The starting design was a 63-residue helical minibinder, modelled against a patch of loops and strands on a HutD family protein from Enterobacterales. All structures and outcomes here were computed, and none was checked by experiment.

Target sequence: MMHLYQLHDLPVSRWRNGGGETREIVRFPGGEDAFGWRASIATIAASGPFSSFPGADRVITLLQGDGVELEFAGKPPHALRVNRPLRFAGEESVYARLSGAPSLDFNIMTARDRFNADVCVTDGAQRAESGVAWIIAGQWRTAGKRLTAGQGVWWLSNGEAIVPQSSDALMLFTRITARHHVCPDAARSNG

Starting binder: SLENISFKDLTPEEKKMFEKIKKGDVTSKEVNDFFKKDQDFLEILEQLLTDEEYERAIEVAPQ

Structure prediction before any mutation:
């Protein structure tokens, strides 16, 4: 089932340090603290460190804002480019340096030994068994529904095609693939 | 939502693109360019193609 979402309807979790907030889109498995994969949108409102997530791979994509520079321990800093995904390990020691207005950032995390995420920005039709999409621009259609900028869709299985419907169509598309077959009936007593 | 679509009711441009897709004689760019300009075309494909033909058409569309 394709689950529609939009930014302002997502539940907000404020950071302890007051430097931002996170809006969770989806996690799998649902209703558990531990996850195999997770999608969220963060607002970075002040410079500060990222939390560490040992065993996770991460992809961050700047959606809007005046600029964010990520400082990785022992590496040159990396300036995030709007709509350009950046992959990094969850163990990395990262400090975000904000250079103006708060940023809006799309985040994918996967448990490295269980899932892989392929994240791209595209203007063409996409389909994946499992994933999450965010509409950057234009008009899109999936599952008989119309999507525009600031809206998205997530699905755990049997994903439907997401198809461009305007010349300016652009989306951030995440394909999730399992590294080992995840039991589709994990909620059953015998798994 | 379009109900009971028949091939004979398609525009000439829709008929041409539909036949190219059925034959596999189409590029990802051509399919996506057509989707962008014809907002009914996805539903046309869903109703008129077999499941196998539809899956092939969607596989060609990604870049």
């Amino acid at each position: 089932m394709m689950h529609l979402y939009q930014l302002h309807d997502l539940p907000v979790s404020r950071w302890r340090n007051g430097g931002g907030e996170t809006r969770e889109i989806v996690r799998f498995p649902g209703g558990e603290d531990a996850f195999g994969w997770r999608a969220s949108i963060a607002t970075i409102a002040a410079s500060g460190p990222f939390s560490s997530f040992p065993g996770a791979d991460r992809v961050i994509t700047l959606l809007q804002g005046d600029g964010v520079e990520l400082e990785f321990a022992g590496k040159p800093p990396h300036a995030l480019r709007v709509n350009r995904p950046l992959r990094f390990a969850g163990e990395e020691s990262v400090y975000a340096r904000l250079s103006g207005a708060p940023s809006l950032d799309f985040n994918i995390m996967t448990a490295r030994d269980r899932f892989n995420a392929d994240v791209c920005v595209t203007d063409g039709a996409q389909r994946a068994e499992s994933g999450v999409a965010w509409i950057i621009a234009g008009q899109w259609r999936t599952a008989g529904k119309r999507l525009t900028a600031g809206q998205g869709v997530w699905w755990l299985s049997n994903g439907e095609a997401i198809v461009p419907q305007s010349s300016d169509a652009l989306m951030l598309f995440t394909r999730i693939t399992a590294r080992h077959h995840v039991c589709p009936d994990a909620a059953r007593s015998n798994g | 939502s379009l109900e009971n679509i028949s091939f004979k009711d398609l525009t000439p441009e829709e008929k041409k693109m539909f036949e190219k897709i059925k034959k596999g004689d189409v590029t990802s760019k051509e399919v996506n360019d057509f989707f962008k300009k014809d907002q009914d075309f996805l539903e046309i494909l869903e109703q008129l193609l077999t499941d196998e033909e539809y899956e092939r058409a969607i596989e060609v569309a990604p870049q």

On the binder's second helix, N32 lay against target G124 and hydrogen-bonded to the backbone of A125. Binder F35 rested on target V163, with its own backbone hydrogen-bonded to Q165. Binder K36 formed a salt bridge with target D123 and ran alongside P164, S166 and S167.

In the following loop, binder Q39 hydrogen-bonded to the backbone of target Q165, and L42 on the third helix met target R141 and V163. From the fourth helix, E55 paired with target R127, I58 sat against target R127 and A161, and P62 touched target Q126. Each change was made to the best binder so far, called the template.

With N32Q, the binder was predicted to hold the target less firmly. Glutamine keeps the amide of asparagine but extends it by one carbon, which may have been too long for the spot beside target G124 and A125. The design could not be placed reliably on the target, so its new contacts were unknown, and the starting design remained the template.

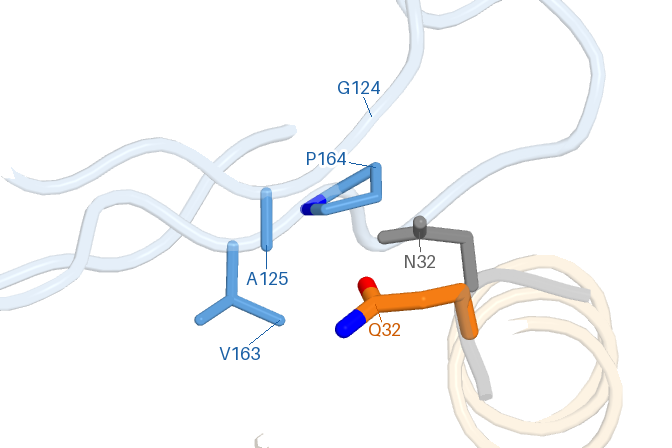
N32Q is shown near target G124, A125, V163 and P164, with the old side chain in gray, the new one in orange and target residues in blue. Here and below, any dashes link polar atoms that lie close in one sampled model; the text goes by what most predictions agree on, which may be fewer bonds.

K36N in the binder likely made it a poorer partner than the template. Asparagine is neutral and short, so it could not reproduce the lysine's salt bridge with target D123 and probably had less reach along S166 and S167. No dependable binding arrangement emerged to confirm this, and K36 stayed.

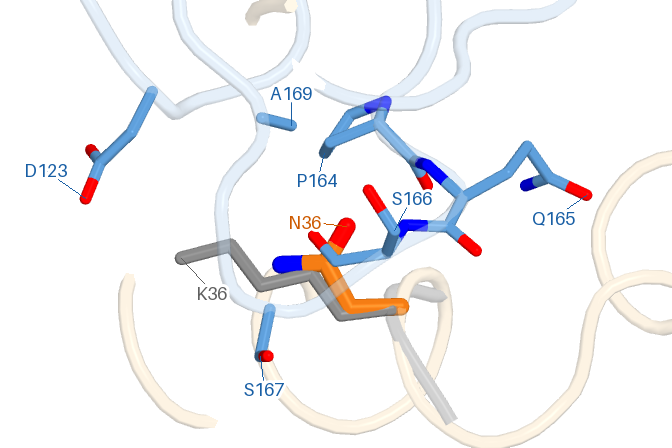
K36N is laid onto the template's pose, near target D123, P164, S166 and S167.

E55L was flagged as possibly making no difference to predicted affinity. The salt bridge with target R127 gave way to leucine packing against the same arginine. Arginine offers a hydrocarbon stem as well as a charge, so one kind of contact may have compensated for the other. The template kept E55.

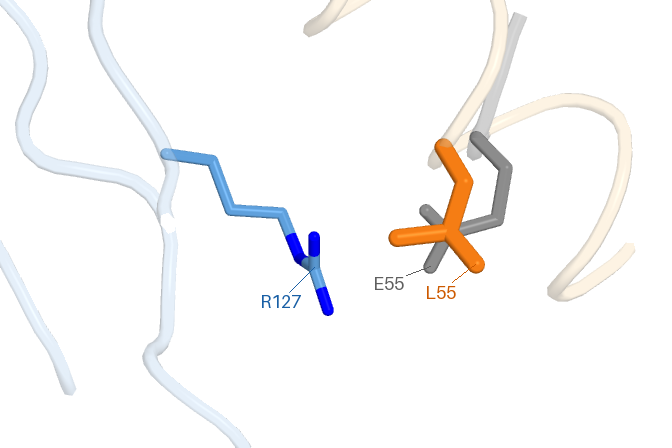
E55L is shown beside target R127.

Given E43D, the design was expected to surpass the template in binding. The glutamate on the binder's third helix had made no lasting target contact, whereas the aspartate formed a salt bridge with target R141. Since the charge was unchanged, the shorter, less flexible side chain probably held it in a more useful place. This design became the template.

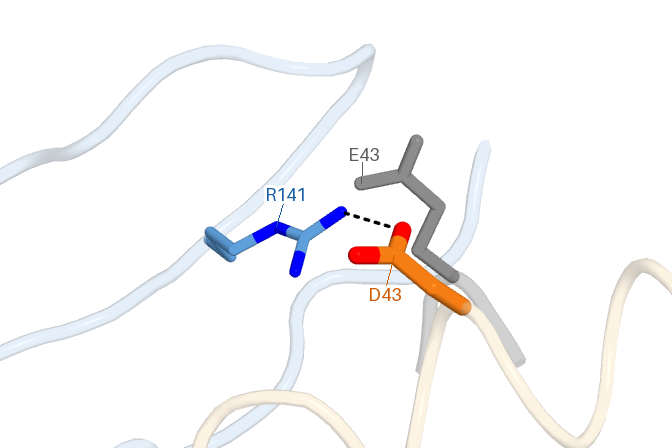
E43D is shown beside target R141.

With F35S, the modelled binder held the target far less firmly. In the template, the phenylalanine covered target V163 and P164, both nonpolar. A small polar serine would presumably leave that surface uncovered, although the design's position was too uncertain to read contacts from. F35 was retained.

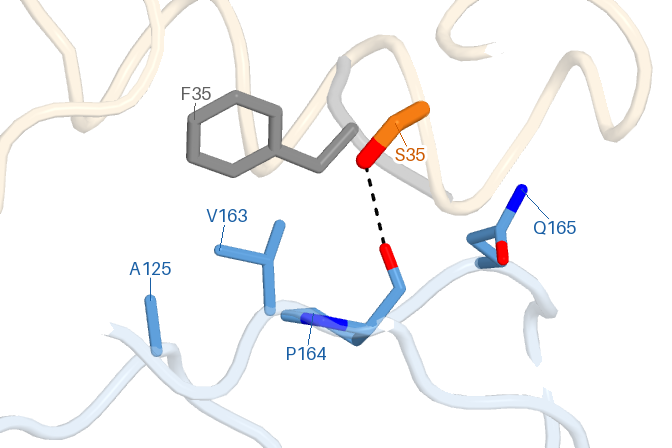
F35S is shown with target A125, V163, P164 and Q165.

V31L, on the second helix, likely gave a better binder than the template. Neither valine nor leucine consistently touched the target, so the contacts did not explain the gain. The larger side chain might have steadied the helix carrying binder N32, F35 and K36, but that was conjecture. V31L joined E43D in the template.

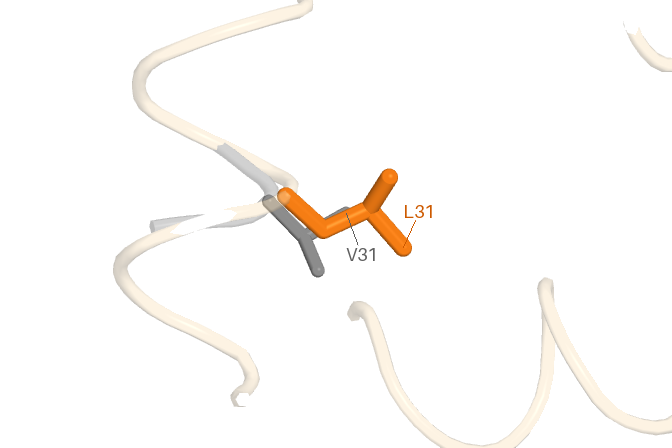
V31L is shown with no target residue close enough to draw.

P62T drew a flag for a possible large gain in predicted affinity. The proline on the fourth helix had by now been touching target A125 and Q126, and threonine kept both contacts while also reaching R127. The wider contact may have helped, as may freeing the backbone from the proline ring. The change was carried forward with E43D and V31L.

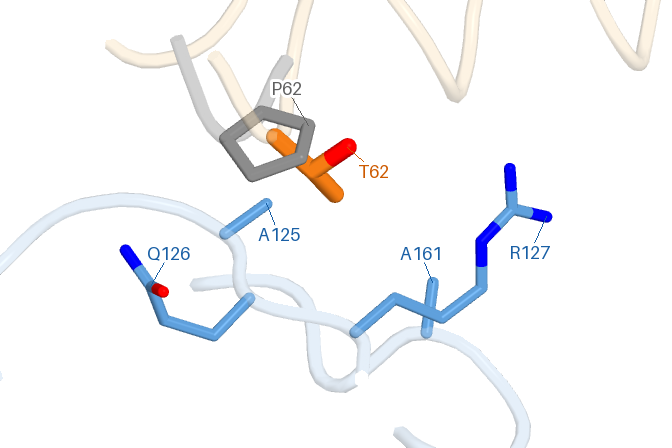
P62T is shown with target A125, Q126, R127 and A161.

Given K23A, the design was expected to equal the template. This position on the binder's first helix had no regular contact with the target as either residue, which probably explained why losing a long, charged side chain mattered little. The change was not adopted.

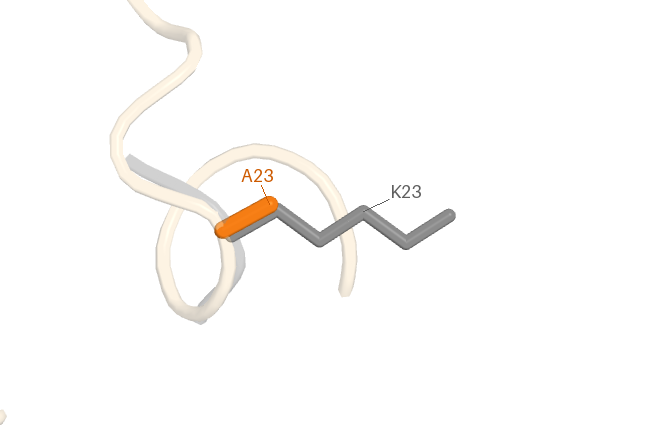
K23A is shown with no target residue within drawing range.

With Q39S, the binder was predicted to hold the target just as firmly. Serine only grazed target Q165 and lost the glutamine's hydrogen bond to its backbone. Nearby, binder K36 gained a backbone-to-backbone hydrogen bond with target S167 but lost its packing against D123 and S167, while binder N32 lost touch with target P164. These shifts may have roughly balanced, and the template kept Q39.

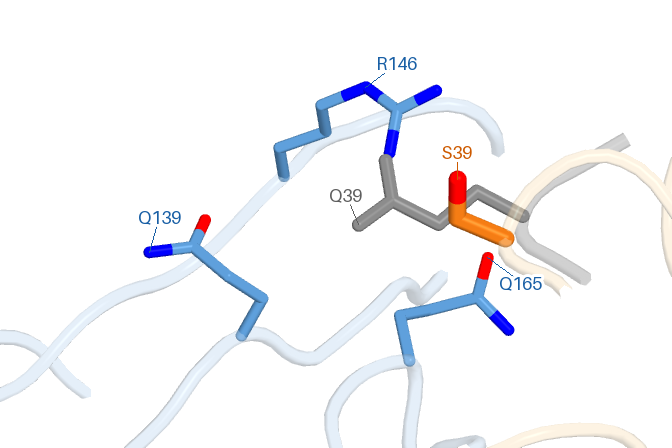
Q39S is shown with target Q139, R146 and Q165.

F35K likely produced a far poorer binder than the template. The phenylalanine had rested on target V163, with a backbone hydrogen bond to Q165, whereas the lysine design had no trustworthy placement. Lysine is long but flexible and charged, so together with the serine result this suggested a need for nonpolar bulk. F35 again stayed.

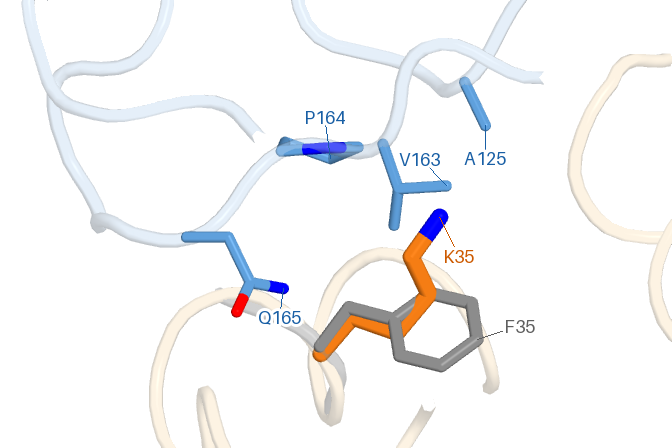
F35K is laid onto the template's pose, near target A125, V163, P164 and Q165.

The flag on I21V was for a possibly neutral effect on computed affinity. Neither residue engaged the target in any sustained way from the first helix, and the binder apparently tolerated a slightly smaller branched side chain there. The template was unchanged.

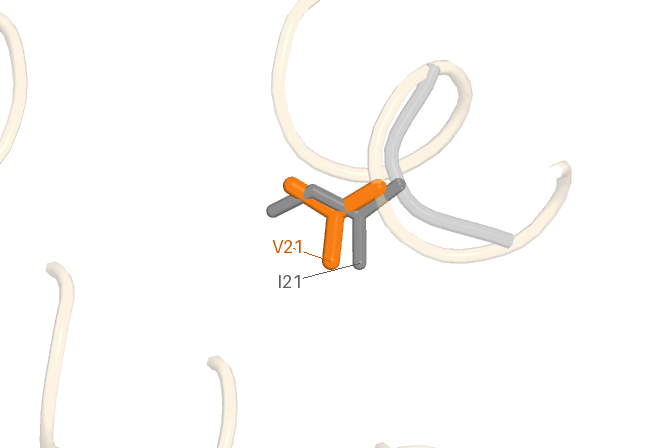
I21V is shown with no target residue near enough to include.

Given N32E, the design was expected to fall far short of the template in binding. Glutamate kept the contact with target G124 and a hydrogen bond to the A125 backbone, but it leaned on A125 and no longer met P164. Either its added length or its negative charge could have been responsible. The change was dropped.

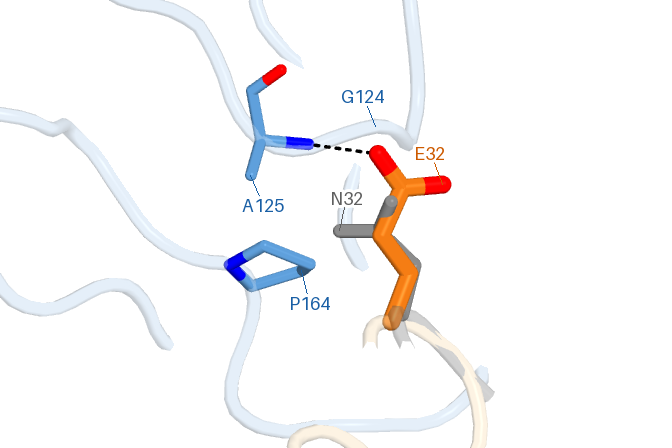
N32E is shown with target G124, A125 and P164.

With N32Q, now made on the template carrying V31L+E43D+P62T, the binder was modelled as holding the target far less firmly. Like glutamate, glutamine lay against target G124 and A125 and bonded to the A125 backbone, but lost P164. Because a neutral residue also fared so poorly, length seemed a likelier cause than charge. N32 was kept.

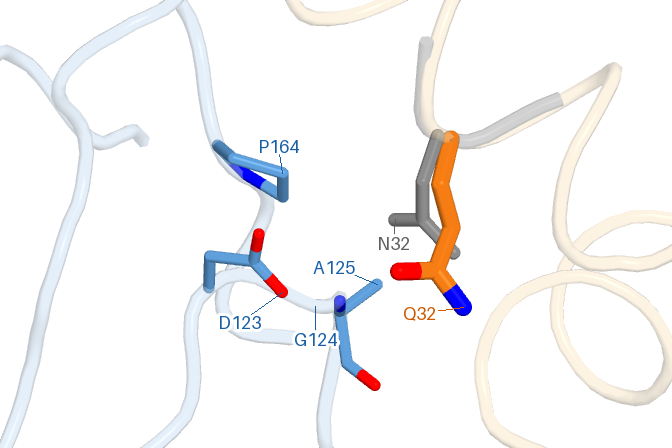
N32Q is shown with target D123, G124, A125 and P164.

T62V in the binder likely left it on par with the template. Valine, similar in shape to threonine but without the hydroxyl, stayed against target A125 and Q126 and lost R127. Neither the hydroxyl nor the R127 contact therefore seemed essential, and the earlier gain more plausibly came from replacing proline with a small branched residue. The template retained T62.

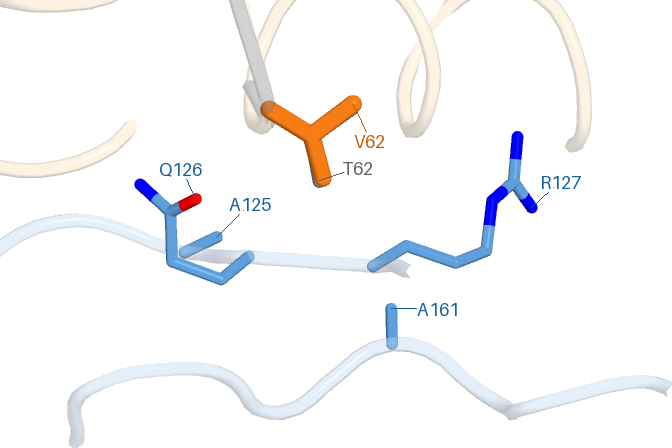
T62V is shown with target A125, Q126, R127 and A161.

N32I was flagged for a possible loss of predicted affinity. Isoleucine touched target A125 and P164, but it gave up G124 and had no polar group to bond to the A125 backbone. Keeping the P164 contact was apparently not enough, and asparagine's advantage may have lain in making all these contacts together. The change was not taken up.

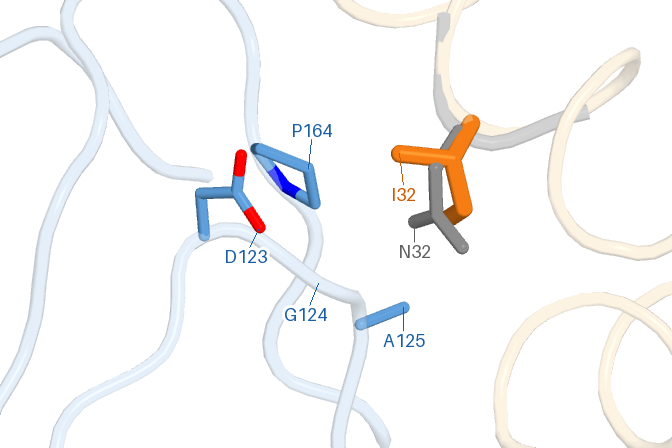
N32I is shown with target D123, G124, A125 and P164.

The best design overall was V31L+E43D+P62T. It was predicted to bind far better than the starting design, and its interface was modelled with confidence.

Its sequence: SLENISFKDLTPEEKKMFEKIKKGDVTSKELNDFFKKDQDFLDILEQLLTDEEYERAIEVATQ

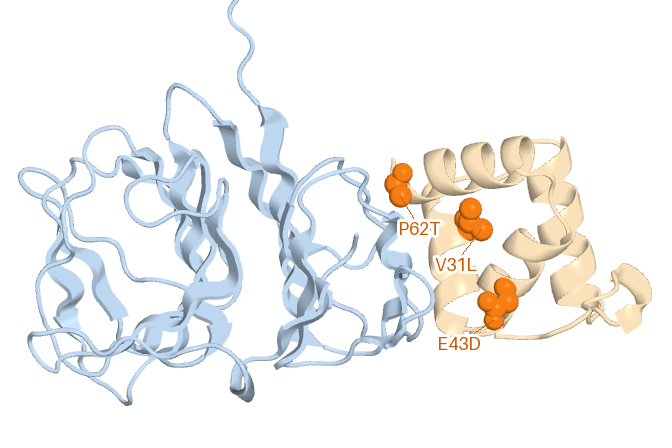
The whole final complex is shown with the target in pale blue, the binder in pale orange and the side chains of V31L+E43D+P62T as orange spheres.

Against this target, the predictions favored an interface anchored by binder positions 32, 35 and 36. Position 32 did best with the short amide of asparagine, which bonded to the target A125 backbone while touching G124 and P164. Position 35 called for a large nonpolar side chain over target V163, and position 36 for a long, positive one reaching target D123. Around these, the predictions preferred aspartate at 43 to pair with target R141, threonine or valine at 62 against target A125 and Q126, and leucine at 31 for reasons the contacts did not reveal.

Binder L42 and I58 supplied further packing but were never varied, while positions 21, 23, 39 and 55 each tolerated the substitution tried. The choices to avoid, as far as the predictions went, were a longer or nonpolar residue at 32, a small polar or charged one at 35, a short neutral one at 36, and a return to glutamate at 43 or proline at 62.